# Antibody Fv mutations against an AFAP1L2 PH domain

The target is the PH domain of Xenopus laevis actin filament-associated protein 1-like 2.

Target sequence: ALETSNYLNVLINSQWKSRYCCIKDGQLHFYQDRNKTKNAAQPVSLIGCDIIPQPTQDHLYSFRILQNGEELATLEAKSSEDMGHWLGLLLLESG

Starting Fv, with heavy (HC) and light (LC) chains each numbered sequentially: VH: QVQLQQSGPELVKPGASVKMSCKASGYRTVFVAMGWVKQRTGQGLEWIGEIEPYEGDVYYNEKFKDKATLTADKSSNTAYMQLSSLTSEDSAVYFCARLKNPTIPQYAYWGQGTTVTVSS VL: DIELTQSPASLSASVGETVTITCRASGNINGNLAWYQQKQGKSPQLLVYKASTLFDGVPSRFSGSGSGTQYSLKINSLQPEDFGSYYCQHRNPNPITTFGGGTKLEIK

The two are predicted to dock like this:
């Protein structure tokens, strides 16, 4: 079964920070850690978004969530396999 | 489009404190910070600091560490700056500014400025 | 901490001229430099980021260049709306931000 939550690196204010990310009801949720006791950002609606890989020399597994051409988030998976897993889940929720 | 609305001008006495606000509206990029910039009449721009409005992480220019306090209210999309122990050197226009997005971390959106006048 | 030194502090030019403003960093900033324009009484506006990338909607007569510690903003064929103050700025290490002292561009 595919996992709908796990840690991703999230680009926050041009710094990469680890957040526990969960897909729920067409939204990507961000928590401080896996205990989900504290939200770390407003959820990002995935409906109608584009999910675009953006590998760079220092961040091979990074990708962006775009809404109407505007960047909502930039994320980084831990491996090629992890990235494929996340892209698949996110694209399914984007409709 | 993103718009930043700052609170109105403040006339205050030396030694007092003042708290100003900056409310964001329009598109909301959840992973970018709000910065604060000082400009005295006829002078250049000075960076005061930055706050990430959701979790409240704050970074200060060392020059302003004991002068300015940055806070935010995520429920109202409003950032605040309090200036303490005011002197005539604090008389200035104070701008808030927001980064474009996580990939372009530059101040693309600016408020209209809040004028603070410190007089006896 | 990185300091930014702009030159000249002011300059006068006529419409149609080409001007160049420089910004020197006290250490290598690896192209992490932006340029802002501020007209009198108005908020600053972003012109250039990453040394040479024009921000959306900025006229092509503006161009940025440079690397290492030396950076320039060039304005070709100066227009009446280009008069005002110009500031260089860098963010490194993030989020620490520094502005240059500014360059005032006046009509001759």
């Amino acid at each position: 079964a595919l996992e709908t939550s796990n840690y991703l690196n999230v680009l926050i204010n041009s710094q990469w920070k680890s957040r526990y990310c969960c897909i729920k009801d067409g939204q990507l949720h961000f928590y401080q850690d896996r205990n989900k006791t504290k939200n770390a950002a407003q959820p990002v609606s995935l409906i109608g978004c584009d999910i675009i890989p953006q590998p760079t020399q220092d961040h091979l597994y990074s990708f962006r969530i775009l809404q109407n051409g505007e960047e909502l988030a930039t994320l980084e998976a831990k491996s090629s396999e992890d990235m494929g897993h996340w892209l698949g889940l996110l694209l399914l929720e984007s409709g | 489009q993103v718009q930043l609305q700052q609170s109105g001008p403040e006339l205050v006495k030396p030694g007092a404190s003042v708290k100003m606000s900056c409310k964001a509206s329009g598109y909301r990029t959840v992973f970018v910070a709000m910065g604060w910039v000082k400009q005295r009449t006829g002078q250049g721009l000075e960076w005061i600091g930055e706050i990430e409005p959701y979790e409240g992480d704050v970074y200060y220019n060392e020059k302003f560490k004991d002068k300015a306090t940055l806070t935010a209210d995520k429920s109202s999309n409003t950032a605040y700056m309090q200036l303490s122990s005011l002197t005539s050197e604090d008389s200035a226009v104070y701008f808030c500014a927001r980064l474009k997005n996580p990939t372009i971390p530059q101040y693309a959106y600016w408020g209209q400025g809040t004028t603070v006048t410190v007089s006896s | 901490d990185i300091e930014l030194t702009q030159s000249p502090a002011s300059l006068s030019a006529s419409v149609g001229e080409t001007v160049t403003i420089t910004c020197r960093a006290s250490g290598n900033i690896n192209g992490n430099l932006a340029w802002y324009q501020q007209k009198q009484g108005k908020s600053p506006q972003l012109l250039v980021y990453k040394a040479s990338t024009l921000f959306d909607g900025v006229p092509s007569r503006f161009s940025g260049s440079g690397s290492g510690t030396q950076y320039s903003l060039k304005i070709n064929s100066l227009q009446p709306e280009d008069f005002g103050s110009y500031y260089c700025q860098h963010r490194n290490p993030n989020p620490i931000t520094t502005f240059g002292g500014g360059t005032k561009l006046e009509i001759k």

All structures and effects here come from computational modelling and scoring of the interface, and none is confirmed by experiment.

## Step 1. HC p.Tyr54Ile and p.Asn101Arg

Together, HC p.Tyr54Ile (CDR-H2) and p.Asn101Arg (CDR-H3) are predicted to weaken binding greatly. In the starting design, HC Tyr54 lies along the target loop from Asn39 to Gln42, and HC Asn101 rests against target Glu71. The variant cannot be placed reliably, so neither mutation can be singled out. The starting design remains the incumbent.

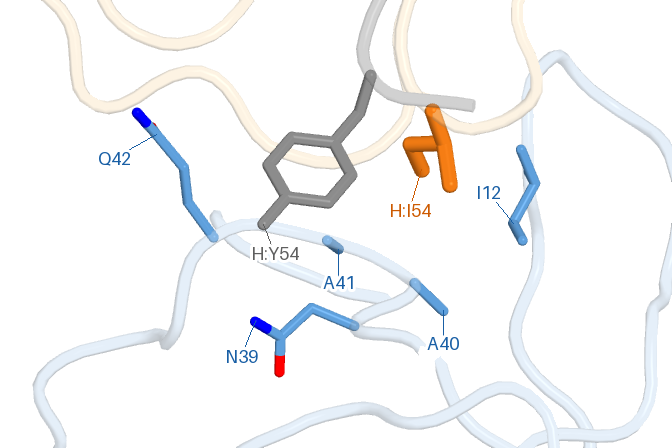
HC p.Tyr54Ile, with the old side chain gray, the new one orange, and target Ile12 and Asn39 to Gln42 blue. The close-ups each come from a single predicted structure, whose polar contacts are dashed; the description keeps to bonds found in a majority of the models.

## Step 2. HC p.Leu99Gln and p.Pro105Gly

With HC p.Leu99Gln and p.Pro105Gly in CDR-H3, predicted binding is improved. HC Gln99 hydrogen-bonds to target Asn13, where leucine offers only nonpolar contact, while HC Gly105 gives up most of proline's contact with target Ser14. A polar neighbour plausibly suits that asparagine better, although this step cannot separate the mutations. Both enter the incumbent.

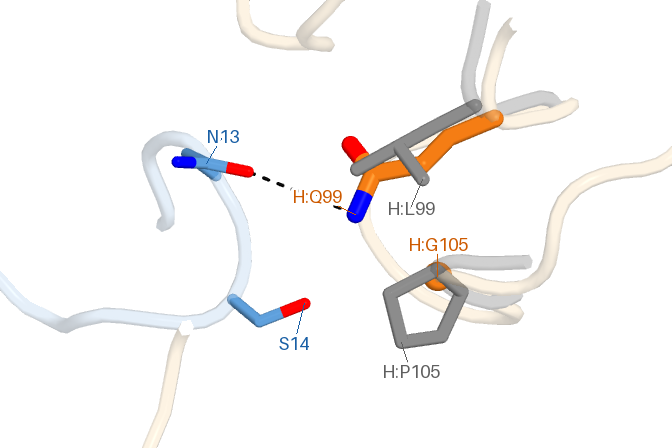
HC p.Leu99Gln and p.Pro105Gly beside target Asn13 and Ser14.

## Step 3. HC p.Gln99Ser

HC p.Gln99Ser leaves predicted binding essentially unchanged. The shorter serine loses the hydrogen bond to target Asn13, but the HC Ala33 backbone bonds to that residue, and LC Asn94 meets target Gln15. The glutamine's bond therefore seems replaceable. The incumbent keeps HC Gln99.

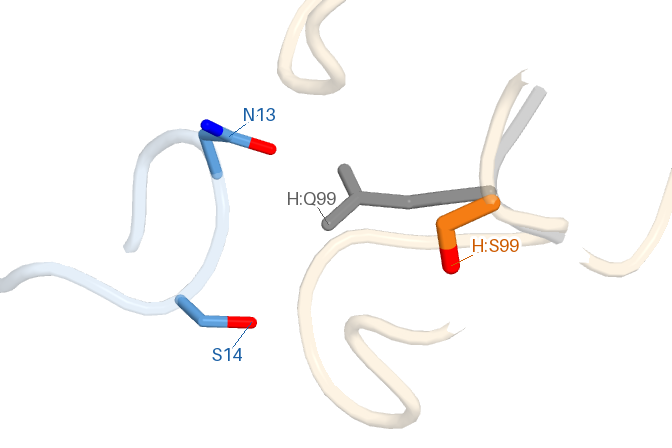
HC p.Gln99Ser with target Asn13 and Ser14.

## Step 4. HC p.Phe31Asn

In CDR-H1, HC p.Phe31Asn is predicted to impair binding. The phenylalanine sits among target Val10, Ile12, Phe30, Ala41 and Ala73, and bonds backbone to backbone with target Asn13. Asparagine instead contacts target Ala41 and Gln42, bonding to the latter's backbone. Vacating the hydrophobic patch probably costs more than this returns, and the incumbent stands.

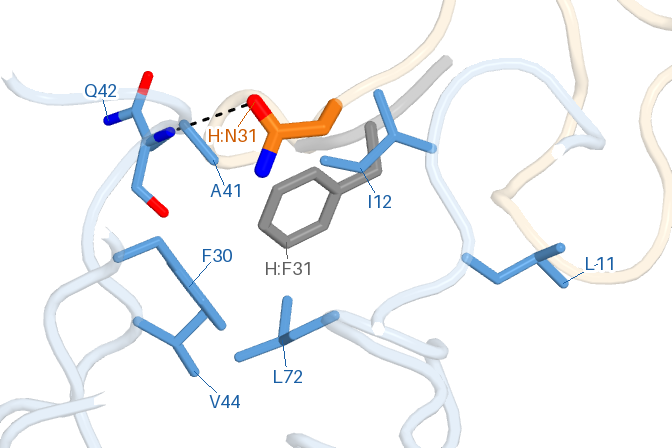
HC p.Phe31Asn among target residues including Ile12, Phe30, Ala41 and Gln42.

## Step 5. HC p.Gln99Leu

The reversion HC p.Gln99Leu is inferior by the score. Nonpolar contact again replaces the hydrogen bond to target Asn13. Because HC Gly105 is retained, this isolates a benefit of glutamine over leucine. Serine does about as well as glutamine, so polarity may matter more than that particular bond. HC Gln99 stays.

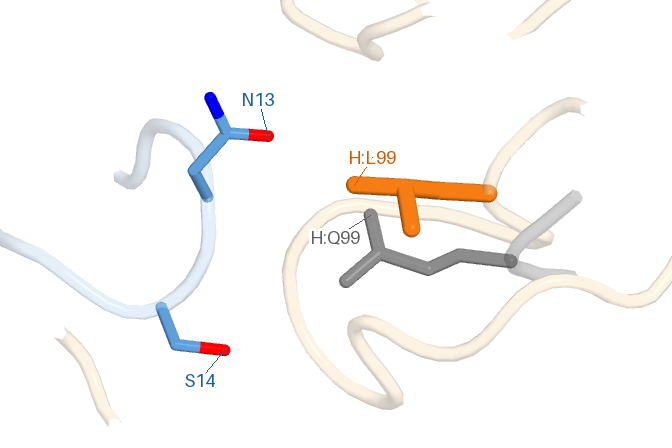
HC p.Gln99Leu next to target Asn13 and Ser14.

## Step 6. HC p.Asp57Tyr

HC p.Asp57Tyr, in CDR-H2, is predicted to stabilize the complex. The aspartate's salt bridge to target Lys17 disappears, and tyrosine only grazes target Lys17, Arg19 and Gln32. However, HC Glu52 now pairs with that lysine and also contacts and hydrogen-bonds to target Asn13, so the gain may be indirect. HC Tyr57 is carried forward.

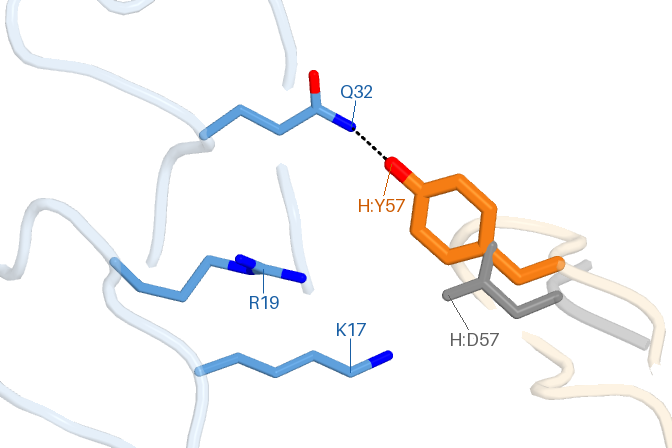
HC p.Asp57Tyr near target Lys17, Arg19 and Gln32.

## Step 7. HC p.Tyr59His

Predicted binding is about the same after HC p.Tyr59His in CDR-H2. Tyrosine hydrogen-bonds to target Lys17, whereas histidine merely brushes target Asn13. The bond appears dispensable, at least when another polar ring takes the position. The incumbent is kept.

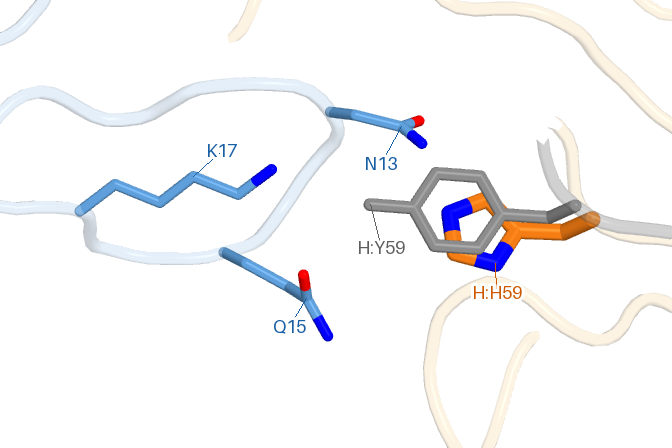
HC p.Tyr59His with target Asn13, Gln15 and Lys17.

## Step 8. HC p.Tyr59Leu

HC p.Tyr59Leu is predicted to destabilize the complex severely. Leucine loses the bond to target Lys17 and finds no lasting partner. Elsewhere, HC Glu52 loses its bond to target Asn13, and HC Phe31 its contact with target Ala73. Since histidine is tolerated, a flat, polar ring here may help organize the surrounding interface. HC Tyr59 stays.

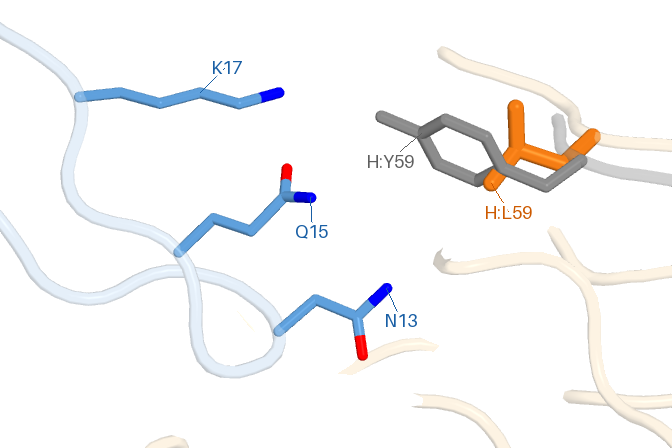
HC p.Tyr59Leu with target Asn13, Gln15 and Lys17.

## Step 9. HC p.Ala33Thr and p.Thr103Gly

Predicted binding is reduced by HC p.Ala33Thr (CDR-H1) combined with p.Thr103Gly (CDR-H3). Either residue at HC position 33 only skims target Asn13. HC Thr103 hydrogen-bonds to target Glu71 and Thr74, whereas glycine, lacking a hydroxyl, bonds through its backbone to target Ser14. HC Phe31 also loses its backbone bond to target Asn13. Either mutation could be responsible, and neither is kept.

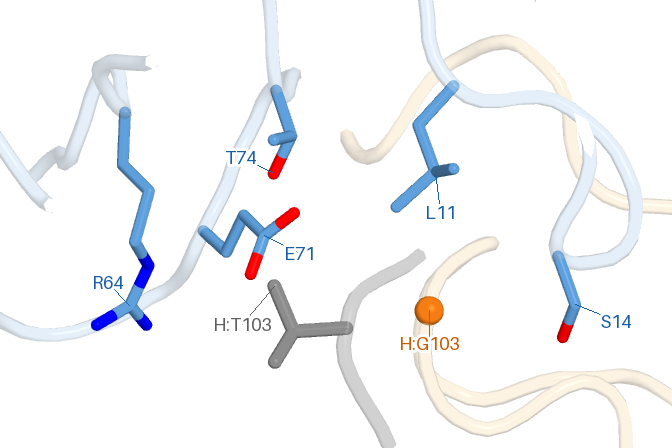
HC p.Thr103Gly with target Leu11, Ser14, Arg64, Glu71 and Thr74.

## Step 10. HC p.Gln99Asp and LC p.Asn94Asp

Pairing HC p.Gln99Asp with LC p.Asn94Asp (CDR-L3) is far inferior by the score. In the incumbent, HC Gln99 bonds to target Asn13, and LC Asn94 to its backbone. The variant's binding mode is too uncertain to interpret, so repulsion between the new carboxylates is only a conjecture. Both are dropped.

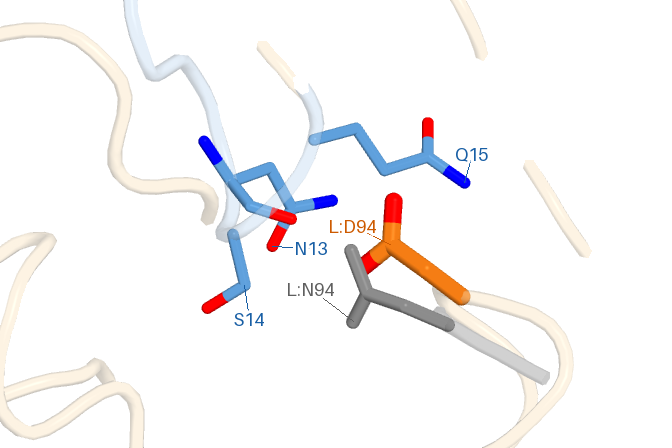
LC p.Asn94Asp, overlaid on the incumbent's pose, with target Asn13, Ser14 and Gln15.

## Step 11. HC p.Val30His and p.Glu52Gln

HC p.Val30His (CDR-H1) and p.Glu52Gln (CDR-H2) are jointly predicted to impair binding sharply. Histidine contacts and hydrogen-bonds to target Gln42, which valine hardly reaches. HC Gln52 settles against target Ile12, giving up glutamate's bond to target Asn13 and salt bridge with target Lys17. The lost charge is a plausible cause, though it is not tested alone. The incumbent stands.

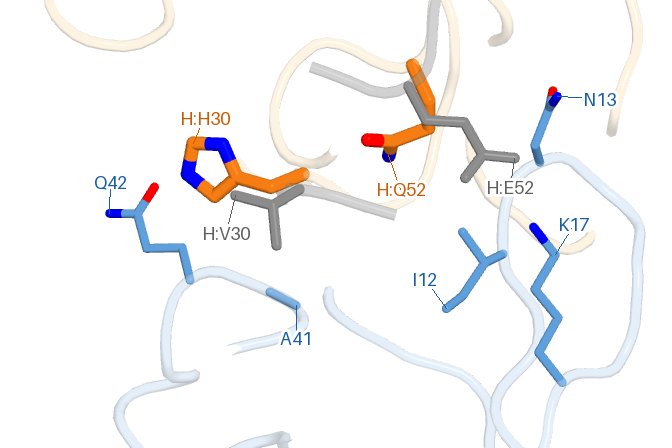
HC p.Glu52Gln and p.Val30His with target Ile12, Asn13, Lys17, Ala41 and Gln42.

## Step 12. HC p.Val58Thr and p.Gln99Asp

With HC p.Val58Thr (CDR-H2) and p.Gln99Asp, predicted binding is greatly reduced. HC position 58 has no persistent target contact before or after. HC Asp99 scarcely reaches target Asn13, which also loses its bond from HC Glu50 and its packing with HC Glu52. Another acid near these glutamates may be unfavorable, consistent with step 10, although aspartate is never tested alone. Neither mutation is retained.

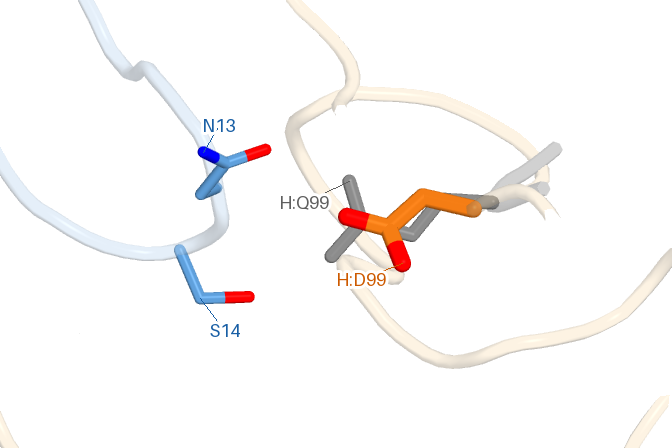
HC p.Gln99Asp beside target Asn13 and Ser14.

## Step 13. HC p.Arg28Leu and p.Glu55Met

The combination of HC p.Arg28Leu (CDR-H1) and p.Glu55Met (CDR-H2) is predicted to weaken binding substantially. Leucine forfeits arginine's hydrogen bond to target Gln67. Methionine lies against target Gln32 and Ala40, but lacks glutamate's bond to the former and its salt bridge with target Arg19. Nonpolar contact seems a poor substitute for these polar pairings, though the mutations' shares are unresolved. Both are discarded.

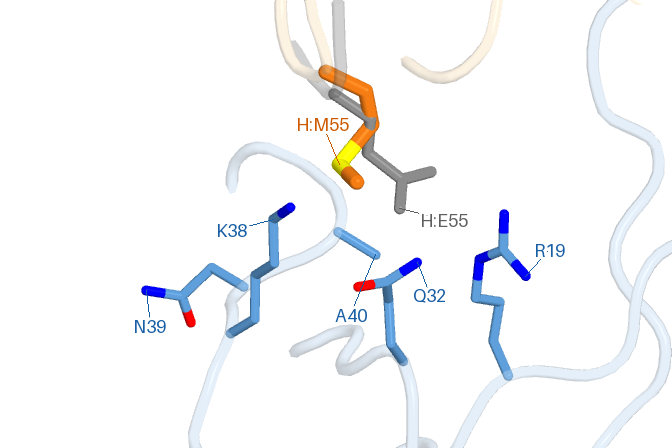
HC p.Glu55Met with target Arg19, Gln32 and Lys38 to Ala40.

## Step 14. HC p.Val30Asp

HC p.Val30Asp is predicted to strengthen binding greatly. Valine only grazes target Ala41 and Gln42, whereas aspartate rests against the former and hydrogen-bonds to the latter's backbone. HC Tyr27 also engages target Glu70, Leu72 and the Glu71 backbone, while HC Arg28 releases target Gln67. A short hydrogen-bond acceptor may help seat CDR-H1 as a whole. HC Asp30 joins the incumbent.

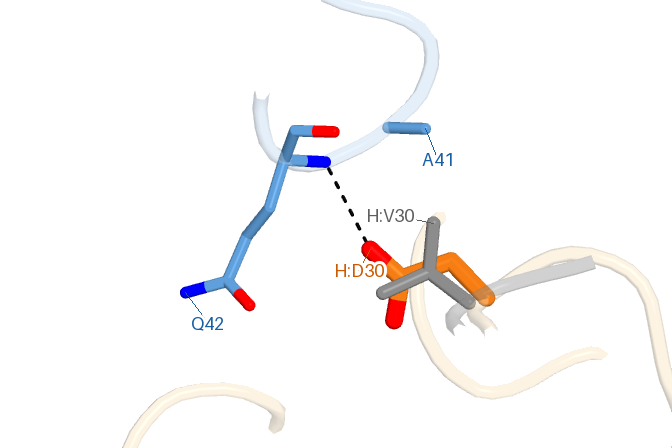
HC p.Val30Asp beside target Ala41 and Gln42.

## Step 15. HC p.Thr29Val and p.Phe31Ile

HC p.Thr29Val and p.Phe31Ile, both in CDR-H1, are predicted to destabilize the complex strongly. In the incumbent, HC Thr29 contacts target Leu72 and bonds to its backbone, while HC Phe31 covers the hydrophobic patch. Removing both hydroxyl and ring may unseat the loop, but no dependable pose is available to show this. The incumbent is kept.

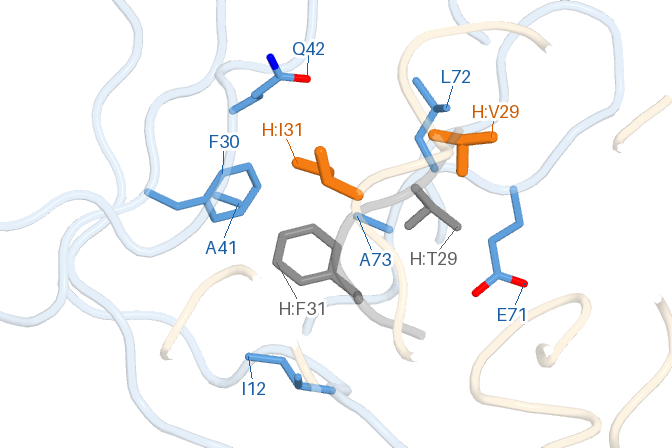
HC p.Phe31Ile and p.Thr29Val, overlaid on the incumbent's pose, with target residues including Ile12, Phe30, Leu72 and Ala73.

## Step 16. HC p.Tyr27Met and p.Glu50Tyr

The variant with HC p.Tyr27Met (CDR-H1) and p.Glu50Tyr (CDR-H2) is far inferior by the score. HC Met27 loses tyrosine's hold on target Glu70 to Leu72, and HC Tyr50 only brushes target Asn13 and Gln15, without glutamate's bond to the former. The pose shifts, and HC Gln99 also loses its bond to target Asn13. Lost aromatic packing and added bulk could both contribute. Neither mutation is kept.

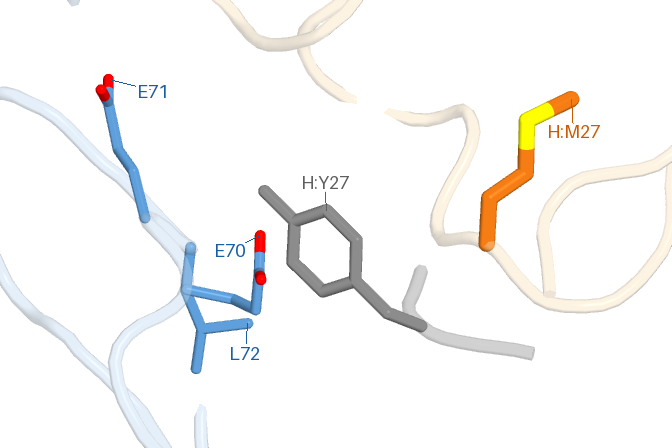
HC p.Tyr27Met with target Glu70, Glu71 and Leu72.

## The resulting design

The best design is the incumbent from step 14, carrying HC p.Val30Asp, p.Asp57Tyr, p.Leu99Gln and p.Pro105Gly. Its predicted binding is greatly improved over the start, and its interface is modelled with confidence.

Final sequence: VH: QVQLQQSGPELVKPGASVKMSCKASGYRTDFVAMGWVKQRTGQGLEWIGEIEPYEGYVYYNEKFKDKATLTADKSSNTAYMQLSSLTSEDSAVYFCARQKNPTIGQYAYWGQGTTVTVSS VL: DIELTQSPASLSASVGETVTITCRASGNINGNLAWYQQKQGKSPQLLVYKASTLFDGVPSRFSGSGSGTQYSLKINSLQPEDFGSYYCQHRNPNPITTFGGGTKLEIK

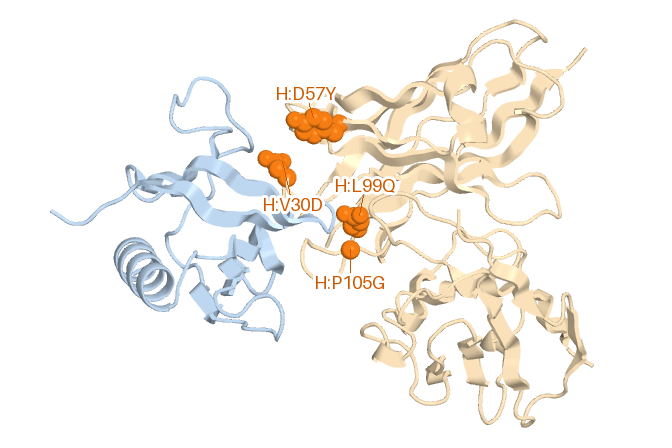
The whole final complex, with the target pale blue, the binder pale orange and side chains that differ from the start as orange spheres.

## What this target wants from a binder

In CDR-H1, the predictions favor an aromatic HC Phe31 on the target's hydrophobic patch around Val10, Ile12 and Phe30, and a short acceptor, HC Asp30, at the target Gln42 backbone. HC Tyr27, Thr29 and Asn101 to Thr103 line the target strand from Glu70 to Thr74, while HC Tyr54 covers the target loop from Asn39 to Gln42.

Around target Asn13, they favor a polar network of HC Glu50, HC Glu52, LC Arg91 and a neutral glutamine or serine at HC position 99, with LC Asn94 alongside at target Ser14. HC Glu52 and Glu55 supply acids for target Lys17 and Arg19. Tyrosine is preferred to aspartate at HC position 57, and a polar ring suits HC position 59.

The predictions argue against asparagine at HC position 31 and leucine at HC positions 59 and 99. On the less certain evidence of paired mutations, they also discourage an acid at HC position 99, replacing the interface glutamates, and removing the rings or hydroxyls that meet the target.